# Reading a charged, ridged surface: an antibody against a DUF1330 domain protein

Two acidic residues, D13 and D15, stand beside greasy I11, V12 and L40 on this target, with basic R19, K22 and R55 not far away. A binder here must answer both signs of charge while covering nonpolar surface between them. The target is a DUF1330 domain-containing protein from Actinomycetota, and the site joins the T10–D13 loop, the helix after it, and the loop at L40 and H41.

Target sequence: MAAYLVGIQTIVDSDALNRYIKAALPSMSEFGAKPLAVDLHAEVLEGTQKPPGSRVVIVEFESKEKLLAWYNSDGYQIAMRERVGALDGFALIADGLPT

The binder is an antibody Fv. H: marks its heavy chain and L: its light chain, each numbered sequentially; residues without a prefix belong to the target.

Starting design: VH: EVQLQQSGPELVKPGASVKMSCKASGYIFTSYRMHWVKQKPGQGLEWIGYINPRNGEIKYNEKFKGKATLTSDKSSSTAYMELSSLTSEDSAVYYCARYDNDGYWGQGTLVTVSA VL: DIVMTQSPATLSVTPGDRVSLSCRASQSIAGDLHWYRQKSHESPRLLIKYAFYQQSGIPSRFSGSGSGSDFTLSINSVEPEDVGVYYCQNDDPTHSTFGSGTKLEIK

Predicted complex (target, then binder):
């Protein structure tokens, strides 16, 4: 059952973000991460609450176990040091539908 | 809405200096580099350099070292470029641009160097 | 220094034509390649980022392809509004280089 990393964020430091992305790519490839969306200008369709930003990222993993293994991997955790101060907002995990 | 509003056209004499501005709105000014690009009439785009308003980091294309000076003012969300020792080769439109992650450009500042 | 070479320099077409614009880097740039269109008397507009990622609001007739050092911008059915000069750009953390441009004209 697939799992999805969903980020909803504002860019605070674009240079830091770009260093993080480049540093994270090898670990993402190793764990089979598949980017589905990177939208810098996501629009609120309905609702009165504002999201913490308009940058929406959706990344598919083959399972939640793979996503968490990637997140906790040495390769990703080293890349995470570059992300400090780059983004404001959150990222969450969503379960895919059973197949 | 992101906007980069540049200062108006300049008519200047050879040997003089000119300082132009790029006022940013609609985004967090310190989150992105500001780039400057030259375009001579009927010619292509030439990268001058960038300034990072967050920490003051600057990088110049070697061709423009000593010609261009980049500065910024966080409190007014404004980036500046000064061109020195002007010659006819400096006659061009100069753009500021925020093209990290997105592609936002100012409207350009025309500089005409004439005796 | 990386040199970005665009061809052809000028392309004259009829509305509805499918066109391809070439950009070649002097060395591999691993997909750090972006495409812009500049209409007469306007600022450049970003069309494609990272060789294939079409920007928000750009018509679907624009697409990018290529990798390494050879890249192509395709317009599958040219419209009159597409006239202008198209630039490719290599943008890395310490330097940026634009191609010489391809002028697209309507016959």
């Amino acid at each position: 059952m697939a799992a999805y990393l969903v980020g909803i964020q504002t860019i605070v430091d674009s240079d830091a973000l770009n260093r993080y992305i480049k540093a994270a790519l090898p670990s993402m490839s190793e764990f089979g991460a598949k980017p589905l969306a990177v939208d810098l200008h996501a629009e609120v369709l309905e609702g009165t609450q504002k999201p913490p930003g308009s940058r929406v990222v959706i990344v598919e993993f083959e399972s939640k176990e793979k996503l968490l293994a990637w997140y906790n991997s040495d390769g990703y955790q080293i890349a995470m040091r570059e992300r400090v101060g780059a983004l404001d907002g959150f990222a969450l995990i969503a379960d895919g539908l059973p197949t | 809405e992101v906007q980069l509003q540049q200062s108006g056209p300049e008519l200047v004499k050879p040997g003089a200096s000119v300082k132009m501005s790029c006022k940013a709105s609609g985004y967090i000014f310190t989150s992105y580099r500001m780039h400057w690009v030259k375009q001579k009439p009927g010619q292509g785009l030439e990268w001058i350099g960038y300034i990072n308003p967050r920490n003051g980091e600057i990088k110049y294309n070697e061709k423009f070292k000593g010609k261009a000076t980049l500065t910024s003012d966080k409190s007014s969300s404004t980036a500046y470029m000064e061109l020195s020792s002007l010659t006819s080769e400096d006659s061009a439109v100069y753009y500021c641009a925020r093209y990290d992650n997105d592609g936002y450009w100012g409207q350009g500042t025309l500089v005409t160097v004439s005796a | 220094d990386i040199v970005m070479t665009q061809s052809p320099a000028t392309l004259s077409v009829t509305p509805g034509d499918r066109v391809s614009l070439s950009c070649r880097a002097s060395q591999s740039i691993a997909g750090d390649l972006h495409w812009y269109r500049q209409k007469s008397h306007e600022s450049p507009r970003l069309l494609i980022k990272y060789a294939f990622y079409q920007q928000s609001g750009i018509p679907s007739r624009f697409s990018g392809s290529g990798s390494g050092s050879d890249f192509t911008l395709s317009i599958n059915s040219v419209e009159p509004e597409d006239v202008g000069v198209y630039y490719c750009q290599n943008d890395d953390p310490t330097h940026s280089t634009f191609g010489s441009g391809t002028k697209l004209e309507i016959k």

In the starting model, H:R33 and H:R54 formed salt bridges with D15 and D13, H:Y32 lay against I11 and S14, and H:D102 and H:Y104 hydrogen-bonded to H41. L:D32 paired with K22. All structures and binding outcomes here were computed, not measured. Each round was compared with the baseline, the best design so far.

## Round 1: H:31 and L:93

The substitutions were H: S to A at position 31 and L: P to E at position 93. The modelled interaction got stronger, and both were carried forward. The side chain of H:S31 had hydrogen-bonded to the backbone of I11 and V12. H:A31 gave that up but kept its contact with V12 and its backbone hydrogen bond with S14. L:P93 had only grazed K22, and L:E93 only grazed R19. An acid near these basic residues may have helped, but the two changes were not separated.

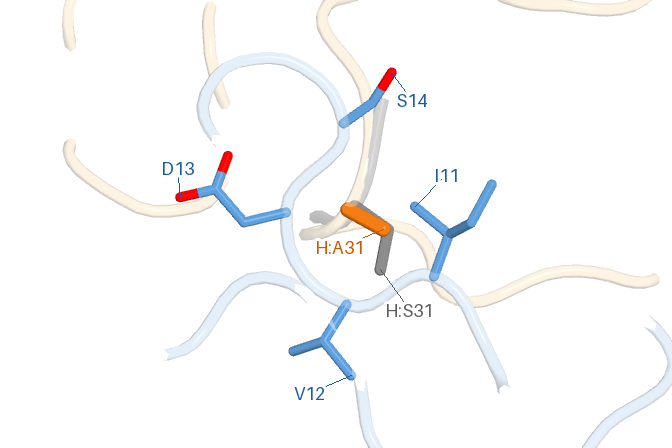
H: S to A at position 31, with the old side chain in gray, the new one in orange and target residues I11, V12, D13 and S14 in blue. Throughout, dashed lines are the polar contacts of just the one model drawn; only those that persist from model to model count as bonds in the text.

## Round 2: H:52, H:56 and L:31

This round combined H: N to R at position 52, H: G to D at position 56 and L: G to L at position 31. The modelled interaction became much weaker, so the baseline stood. H:N52 had hydrogen-bonded to D15, while the two glycines had no lasting contact with the target. The model found no dependable placement for the variant, so its new contacts cannot be read. Arginine's charge should suit D15, so charge alone does not explain the result; its bulk may have been a problem.

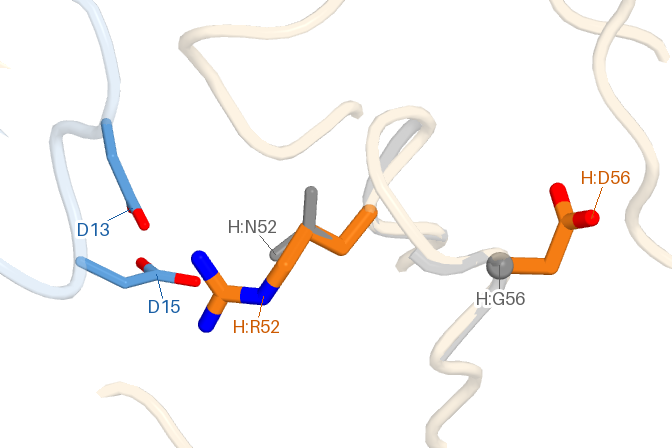
H: N to R at position 52 and G to D at position 56, laid onto the baseline pose near D13 and D15.

## Round 3: H:100 and H:102

Two acids in the third heavy-chain loop were replaced: H: D to G at position 100 and H: D to G at position 102. A weaker modelled interaction followed, and neither change was kept. H:D100 had hydrogen-bonded to S14 while sitting close to like-charged D15. H:D102 had hydrogen-bonded to H41 and rested against it. Glycine has no side chain to replace the contact with H41, a plausible reason for the loss, though the pose was too uncertain to confirm it.

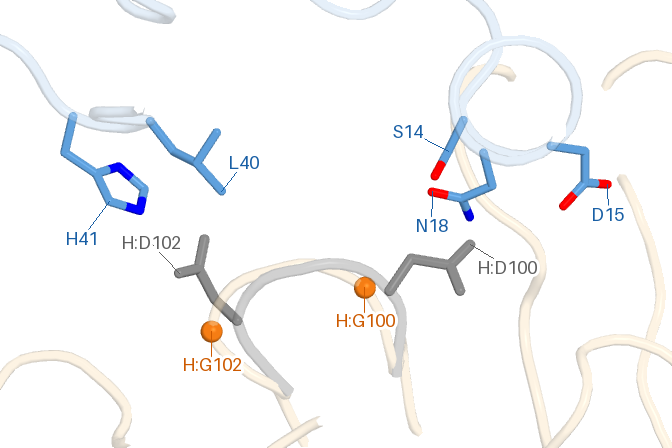
H: D to G at positions 100 and 102, laid onto the baseline pose near S14, D15, N18, L40 and H41.

## Round 4: H:32, H:33 and H:54

Here H: Y to L at position 32, R to N at position 33 and R to K at position 54 were made together. The modelled interaction was much weaker, and the baseline was unchanged. H:Y32 had covered I11 and S14, H:R33 had paired with D15, and H:R54 with D13. Lysine preserves a positive charge, but asparagine does not, so losing the charge opposite D15 is a likely contributor. No reliable pose emerged to show which change mattered most.

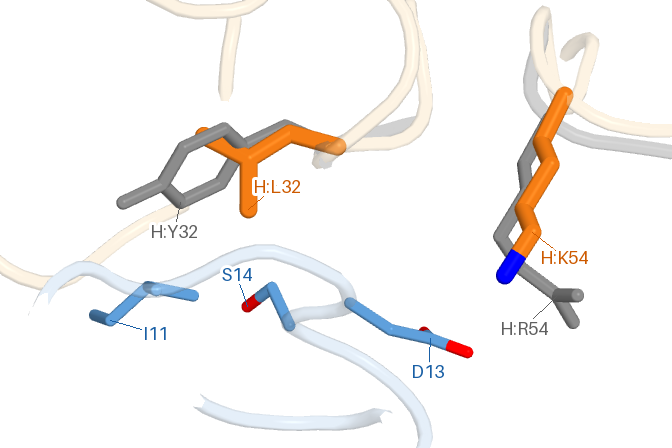
H: R to K at position 54 and Y to L at position 32, laid onto the baseline pose near I11, D13 and S14.

## Round 5: H:52, H:104 and L:32

The set was H: N to D at position 52, H: Y to G at position 104 and L: D to N at position 32. It left the modelled interaction much weaker and was dropped. In the baseline, H:N52 hydrogen-bonded to D15, whereas H:Y104 and L:D32 made only slight contact with H41 and K22. Aspartate at H:52 would place a negative charge near the target's own acid, and repulsion there is a reasonable inference. The variant's contacts could not be resolved.

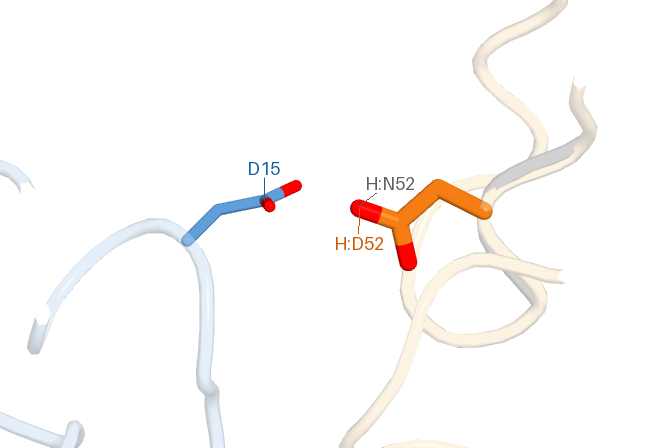
H: N to D at position 52, laid onto the baseline pose near D15.

## Round 6: H:28, H:31 and H:52

Next came H: I to V at position 28, A to R at position 31 and N to R at position 52. Again the modelled interaction was much weaker, and the baseline held. H:I28 had brushed T10 and I11; H:A31 had lain against V12 with its backbone bonded to S14; H:N52 had bonded to D15. Arginine is far larger than alanine, so crowding at H:31 is possible, but without a trustworthy pose the cause stays shared.

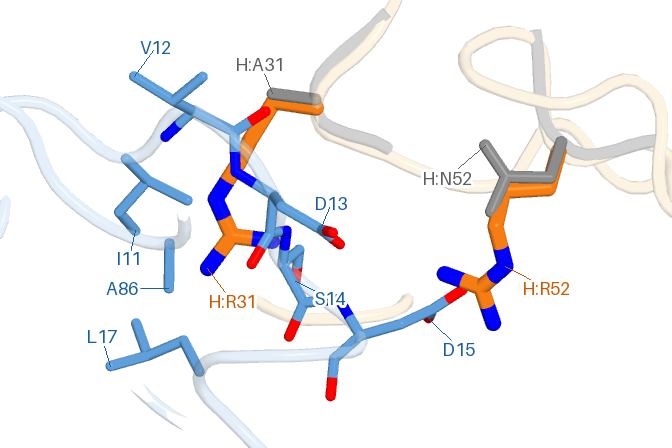
H: A to R at position 31 and N to R at position 52, laid onto the baseline pose near I11, V12, D13, S14, D15, L17 and A86.

## Round 7: H:31 and H:102

H: A to L at position 31 was paired with H: D to E at position 102. The result was a much weaker modelled interaction, and both substitutions were discarded. Leucine is nonpolar, as V12 is, so polarity does not account for the drop; its extra size might. Glutamate kept the negative charge of H:D102, which had hydrogen-bonded to H41, but it is longer. The model gave no firm arrangement from which to choose between these explanations.

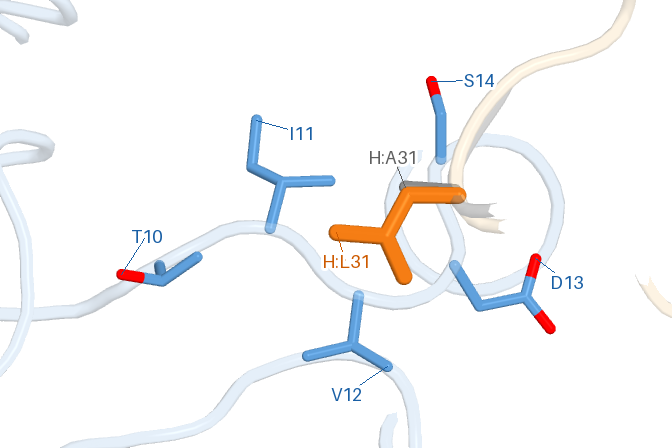
H: A to L at position 31, laid onto the baseline pose near T10, I11, V12, D13 and S14.

## Round 8: H:31, H:100 and H:102

Three larger side chains were introduced: H: A to Y at position 31, D to L at position 100 and D to Y at position 102. The modelled interaction weakened greatly, leaving the baseline in place. The old residues had touched V12, hydrogen-bonded to S14 and hydrogen-bonded to H41, respectively. The added bulk may have been hard to fit, but the new contacts were too uncertain to test that.

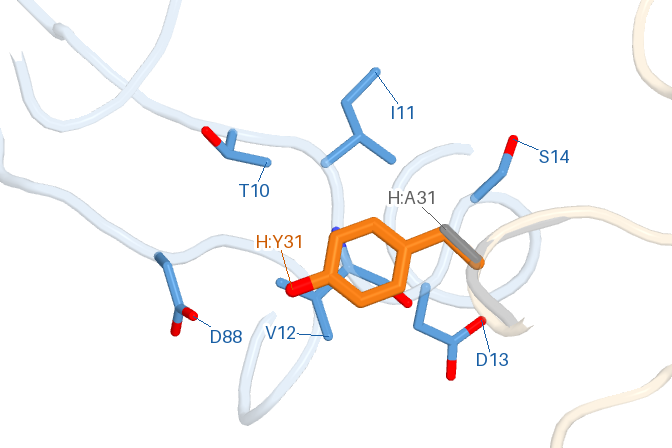
H: A to Y at position 31, laid onto the baseline pose near T10, I11, V12, D13, S14 and D88.

## Round 9: H:33, H:54 and H:102

The substitutions were H: R to K at position 33, R to Y at position 54 and D to L at position 102. Much weaker was the modelled outcome, and none was retained. H:R33 and H:R54 had formed salt bridges with D15 and D13. Lysine can still offer a positive charge, but tyrosine cannot, and leucine cannot replace the hydrogen bond between H:D102 and H41. These losses probably contributed, though no settled pose showed their separate effects.

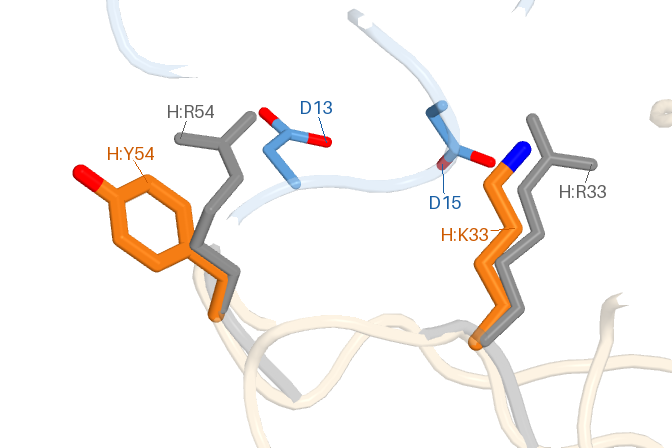
H: R to Y at position 54 and R to K at position 33, laid onto the baseline pose near D13 and D15.

## Round 10: H:101 and L:93

H: N to R at position 101 was combined with L: E to D at position 93. The modelled interaction became much weaker, and the baseline stayed as it was. H:N101 had rested against L40, and L:E93 had made slight contact with R19. Aspartate keeps glutamate's charge on a shorter side chain, while arginine brings both size and positive charge. The known contacts do not explain so large a drop, and the variant's own pose was unclear.

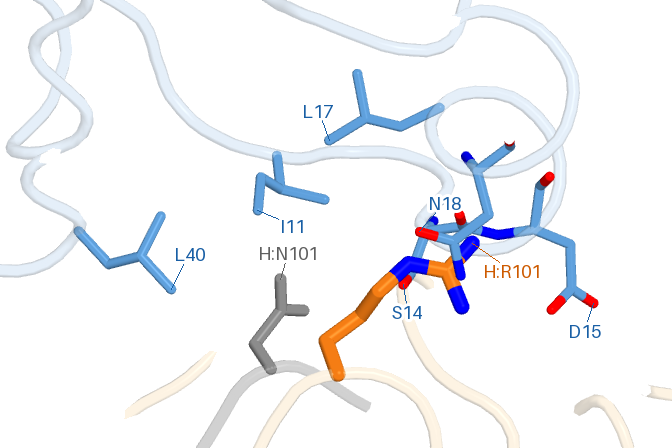
H: N to R at position 101, laid onto the baseline pose near I11, S14, D15, L17, N18 and L40.

## Round 11: H:30, H:54 and H:100

This round joined H: T to V at position 30, R to Y at position 54 and D to H at position 100. It made the modelled interaction much weaker and was not carried forward. H:T30 had only skimmed V12, but H:R54 had paired with D13 and H:D100 had hydrogen-bonded to S14. Loss of the positive charge facing D13 is the simplest partial explanation; the unresolved pose leaves the other contributions open.

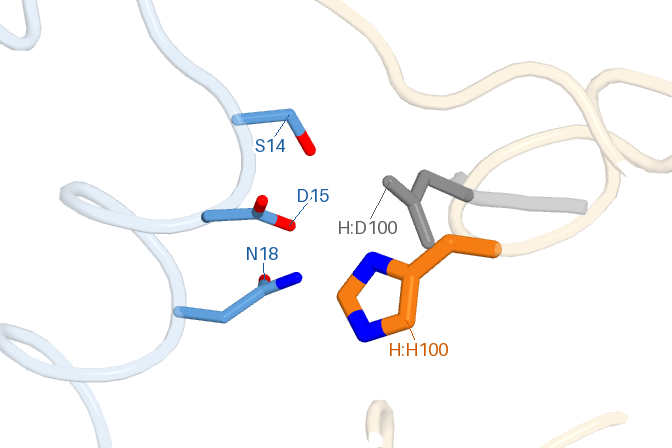
H: D to H at position 100, laid onto the baseline pose near S14, D15 and N18.

## Round 12: H:32, H:54 and L:32

H: Y to L at position 32, H: R to Y at position 54 and L: D to Y at position 32 were tried together. The modelled interaction was again much weaker, so the baseline remained. H:Y32 had covered I11 and S14, H:R54 had paired with D13, and L:D32 had lightly touched K22. Both charged residues became uncharged ones, which plausibly suited D13 and K22 less well. No dependable new contacts could be assigned.

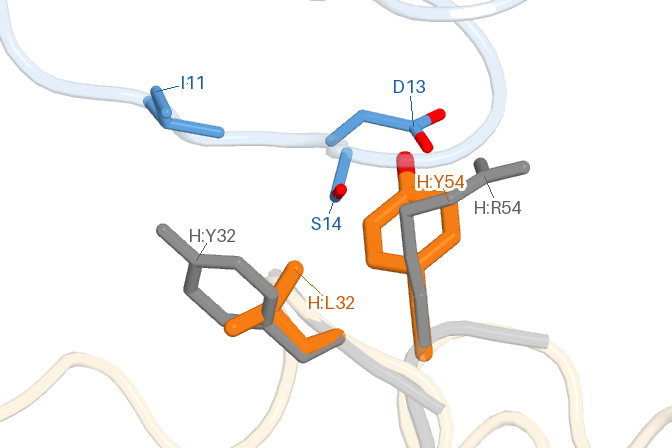
H: R to Y at position 54 and Y to L at position 32, laid onto the baseline pose near I11, D13 and S14.

## Round 13: H:54, H:101 and L:96

The changes were H: R to K at position 54, H: N to E at position 101 and L: S to T at position 96. The modelled interaction got stronger, and all three joined the baseline. H:K54 kept both the salt bridge and the close contact with D13. H:E101 covered I11 as well as L40, where H:N101 had reached only L40. That broader contact may have helped, but the round did not isolate it. L:96 had no steady target contact before or after.

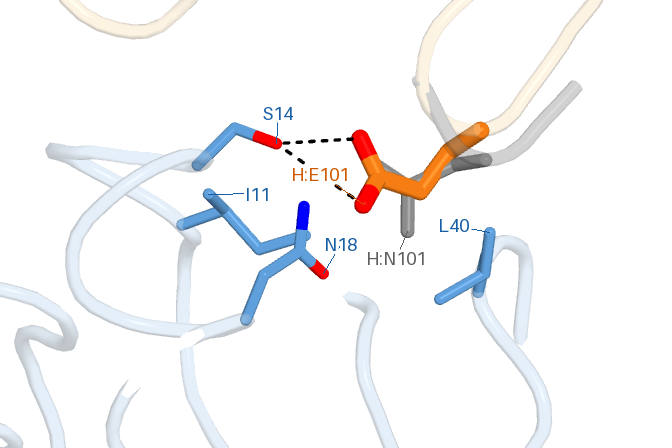
H: N to E at position 101, near I11, S14, N18 and L40.

## Round 14: H:52, H:104 and L:93

Against the new baseline came H: N to D at position 52, H: Y to R at position 104 and L: E to Q at position 93. The modelled interaction fell to much weaker, and the set was rejected. H:N52 had bonded to D15, H:Y104 had lightly touched H41, and L:E93 now formed a salt bridge with K22. Glutamine is uncharged and cannot preserve that bridge, a likely part of the loss. The variant's pose was too uncertain to say more.

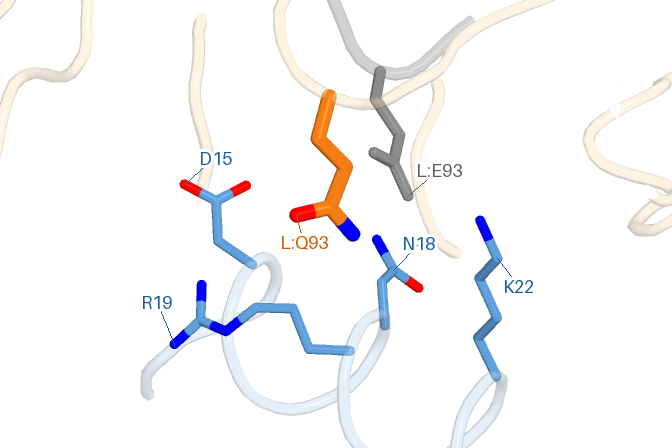
L: E to Q at position 93, near D15, N18, R19 and K22.

## Round 15: H:54, H:102 and L:93

H: K to H at position 54, H: D to Y at position 102 and L: E to Q at position 93 formed the next set. A much weaker modelled interaction resulted, with no change to the baseline. The replaced residues had paired with D13, hydrogen-bonded to H41 and paired with K22. Histidine is often uncharged near neutral pH, and glutamine always is, so weakened charge pairing is a fair inference. Its share cannot be separated from that of H:102.

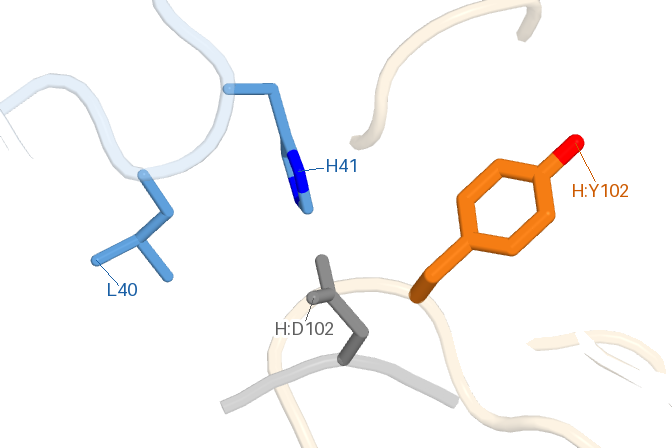
H: D to Y at position 102, laid onto the baseline pose near L40 and H41.

## Round 16: H:31, H:32 and H:104

The heavy chain received A to L at position 31, Y to L at position 32 and Y to K at position 104. The modelled interaction was much weaker, and all three were set aside. H:A31 had touched V12, H:Y32 had covered I11 and S14, and H:Y104 had brushed H41. Leucine is nonpolar but lacks tyrosine's aromatic ring and hydroxyl, which may matter at H:32. No convincing pose showed how the new side chains were placed.

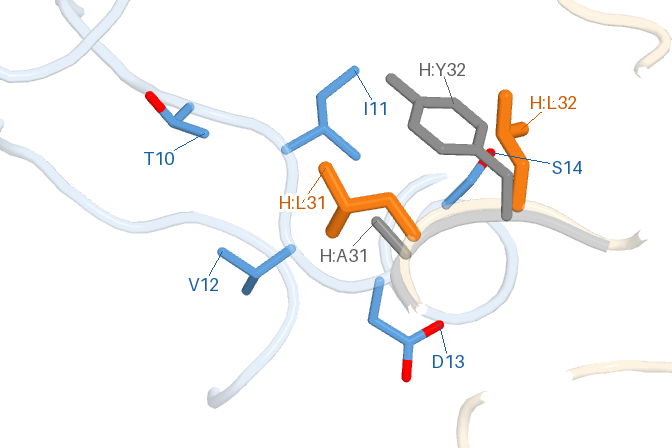
H: A to L at position 31 and Y to L at position 32, laid onto the baseline pose near T10, I11, V12, D13 and S14.

## Round 17: H:33, H:54 and H:101

This set was H: R to K at position 33, K to R at position 54 and E to D at position 101. The modelled interaction got weaker, and the baseline was kept. This time the contacts were readable: H:K33 still paired with D15, and H:R54 with D13. H:D101, however, lost contact with I11 and L40 and hydrogen-bonded to S14 instead. Its shorter side chain may have covered less nonpolar surface. L:E93 also gained contact with R19, which evidently did not compensate.

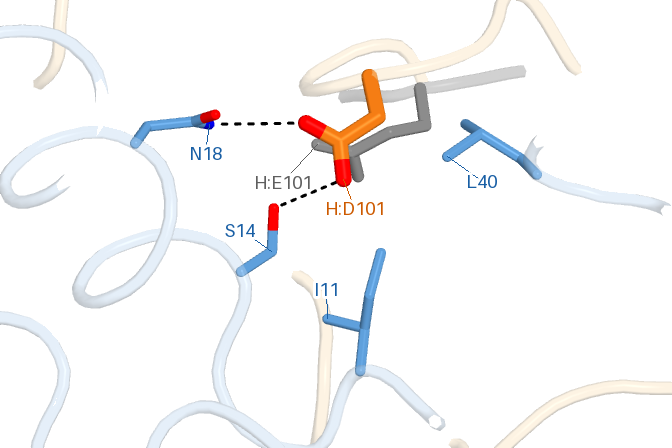
H: E to D at position 101, near I11, S14, N18 and L40.

## Round 18: H:33, H:100 and H:103

The substitutions were H: R to K at position 33, D to G at position 100 and G to A at position 103. The modelled interaction got stronger, and all three were carried forward. H:K33 kept its salt bridge with D15. H:G100 removed an acid from beside D15, possibly easing repulsion, and only lightly touched S14 and N18. H:103 had no steady target contact in either form. Elsewhere, the H:K54 side chain hydrogen-bonded to the V12 backbone, H:E101 paired with R55, and H:D102 reached L40. The hydrogen bond from H:N52 to D15 disappeared. No single change can claim the gain.

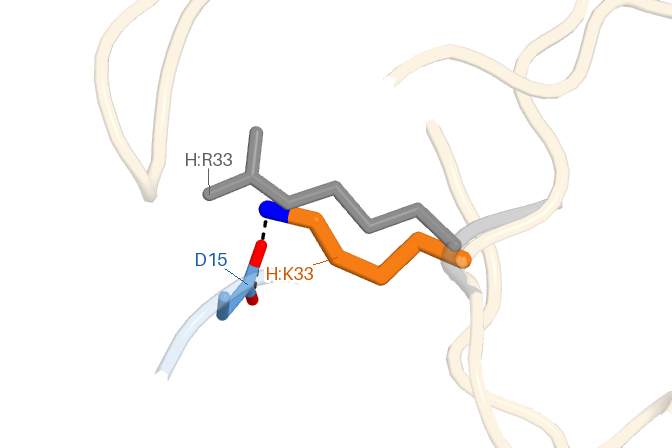
H: R to K at position 33, near D15.

## The best design

The design from round 18 was the overall best. Its modelled interaction was much stronger than the starting design's, with moderate confidence in the predicted interface.

Final design: VH: EVQLQQSGPELVKPGASVKMSCKASGYIFTAYKMHWVKQKPGQGLEWIGYINPKNGEIKYNEKFKGKATLTSDKSSSTAYMELSSLTSEDSAVYYCARYGEDAYWGQGTLVTVSA VL: DIVMTQSPATLSVTPGDRVSLSCRASQSIAGDLHWYRQKSHESPRLLIKYAFYQQSGIPSRFSGSGSGSDFTLSINSVEPEDVGVYYCQNDDETHTTFGSGTKLEIK

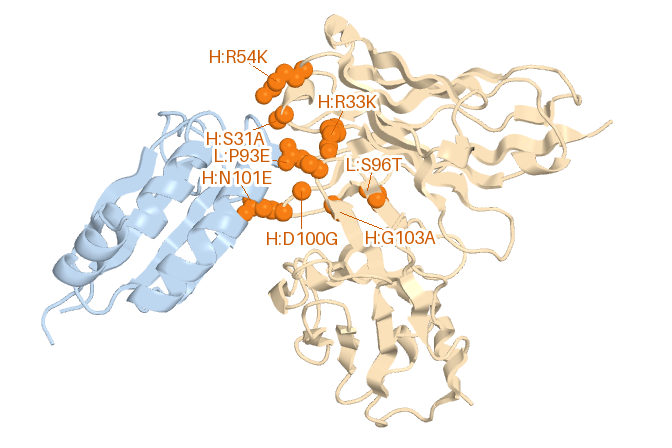
The whole final complex, with the target in pale blue, the binder in pale orange and the side chains that differ from the start as orange spheres.

## What this target wants from a binder

The predictions favored positive side chains at H:33 and H:54, facing D15 and D13. Lysine and arginine both preserved these pairings, while sets that put asparagine at H:33, or tyrosine or histidine at H:54, were predicted to be weaker. At H:31 they favored small alanine; every set with arginine, leucine or tyrosine there fared much worse. Aromatic tyrosine at H:32 covered I11 and S14, and leucine never appeared there in a successful set.

In the third heavy-chain loop, glutamate at H:101 combined nonpolar contact with a salt bridge to R55 in the final model. Aspartate at H:102 and tyrosine at H:104 served H41, and no set replacing either was predicted to improve binding. Glycine at H:100 appeared in both a weaker and a stronger set, so its value probably depends on its partners. On the light chain, acids at L:32 and L:93 suited the basic K22 and R19, while L:Y50 contacted N18 and K22.

The predictions advise against bulk at H:31, loss of positive charge opposite D13 and D15, and loss of the light-chain acids. At H:52, arginine and aspartate appeared only in much weaker sets, so asparagine is the safer choice, although its bond to D15 was absent from the best model. Because substitutions were always tried in groups, these are preferences to test, not proven rules.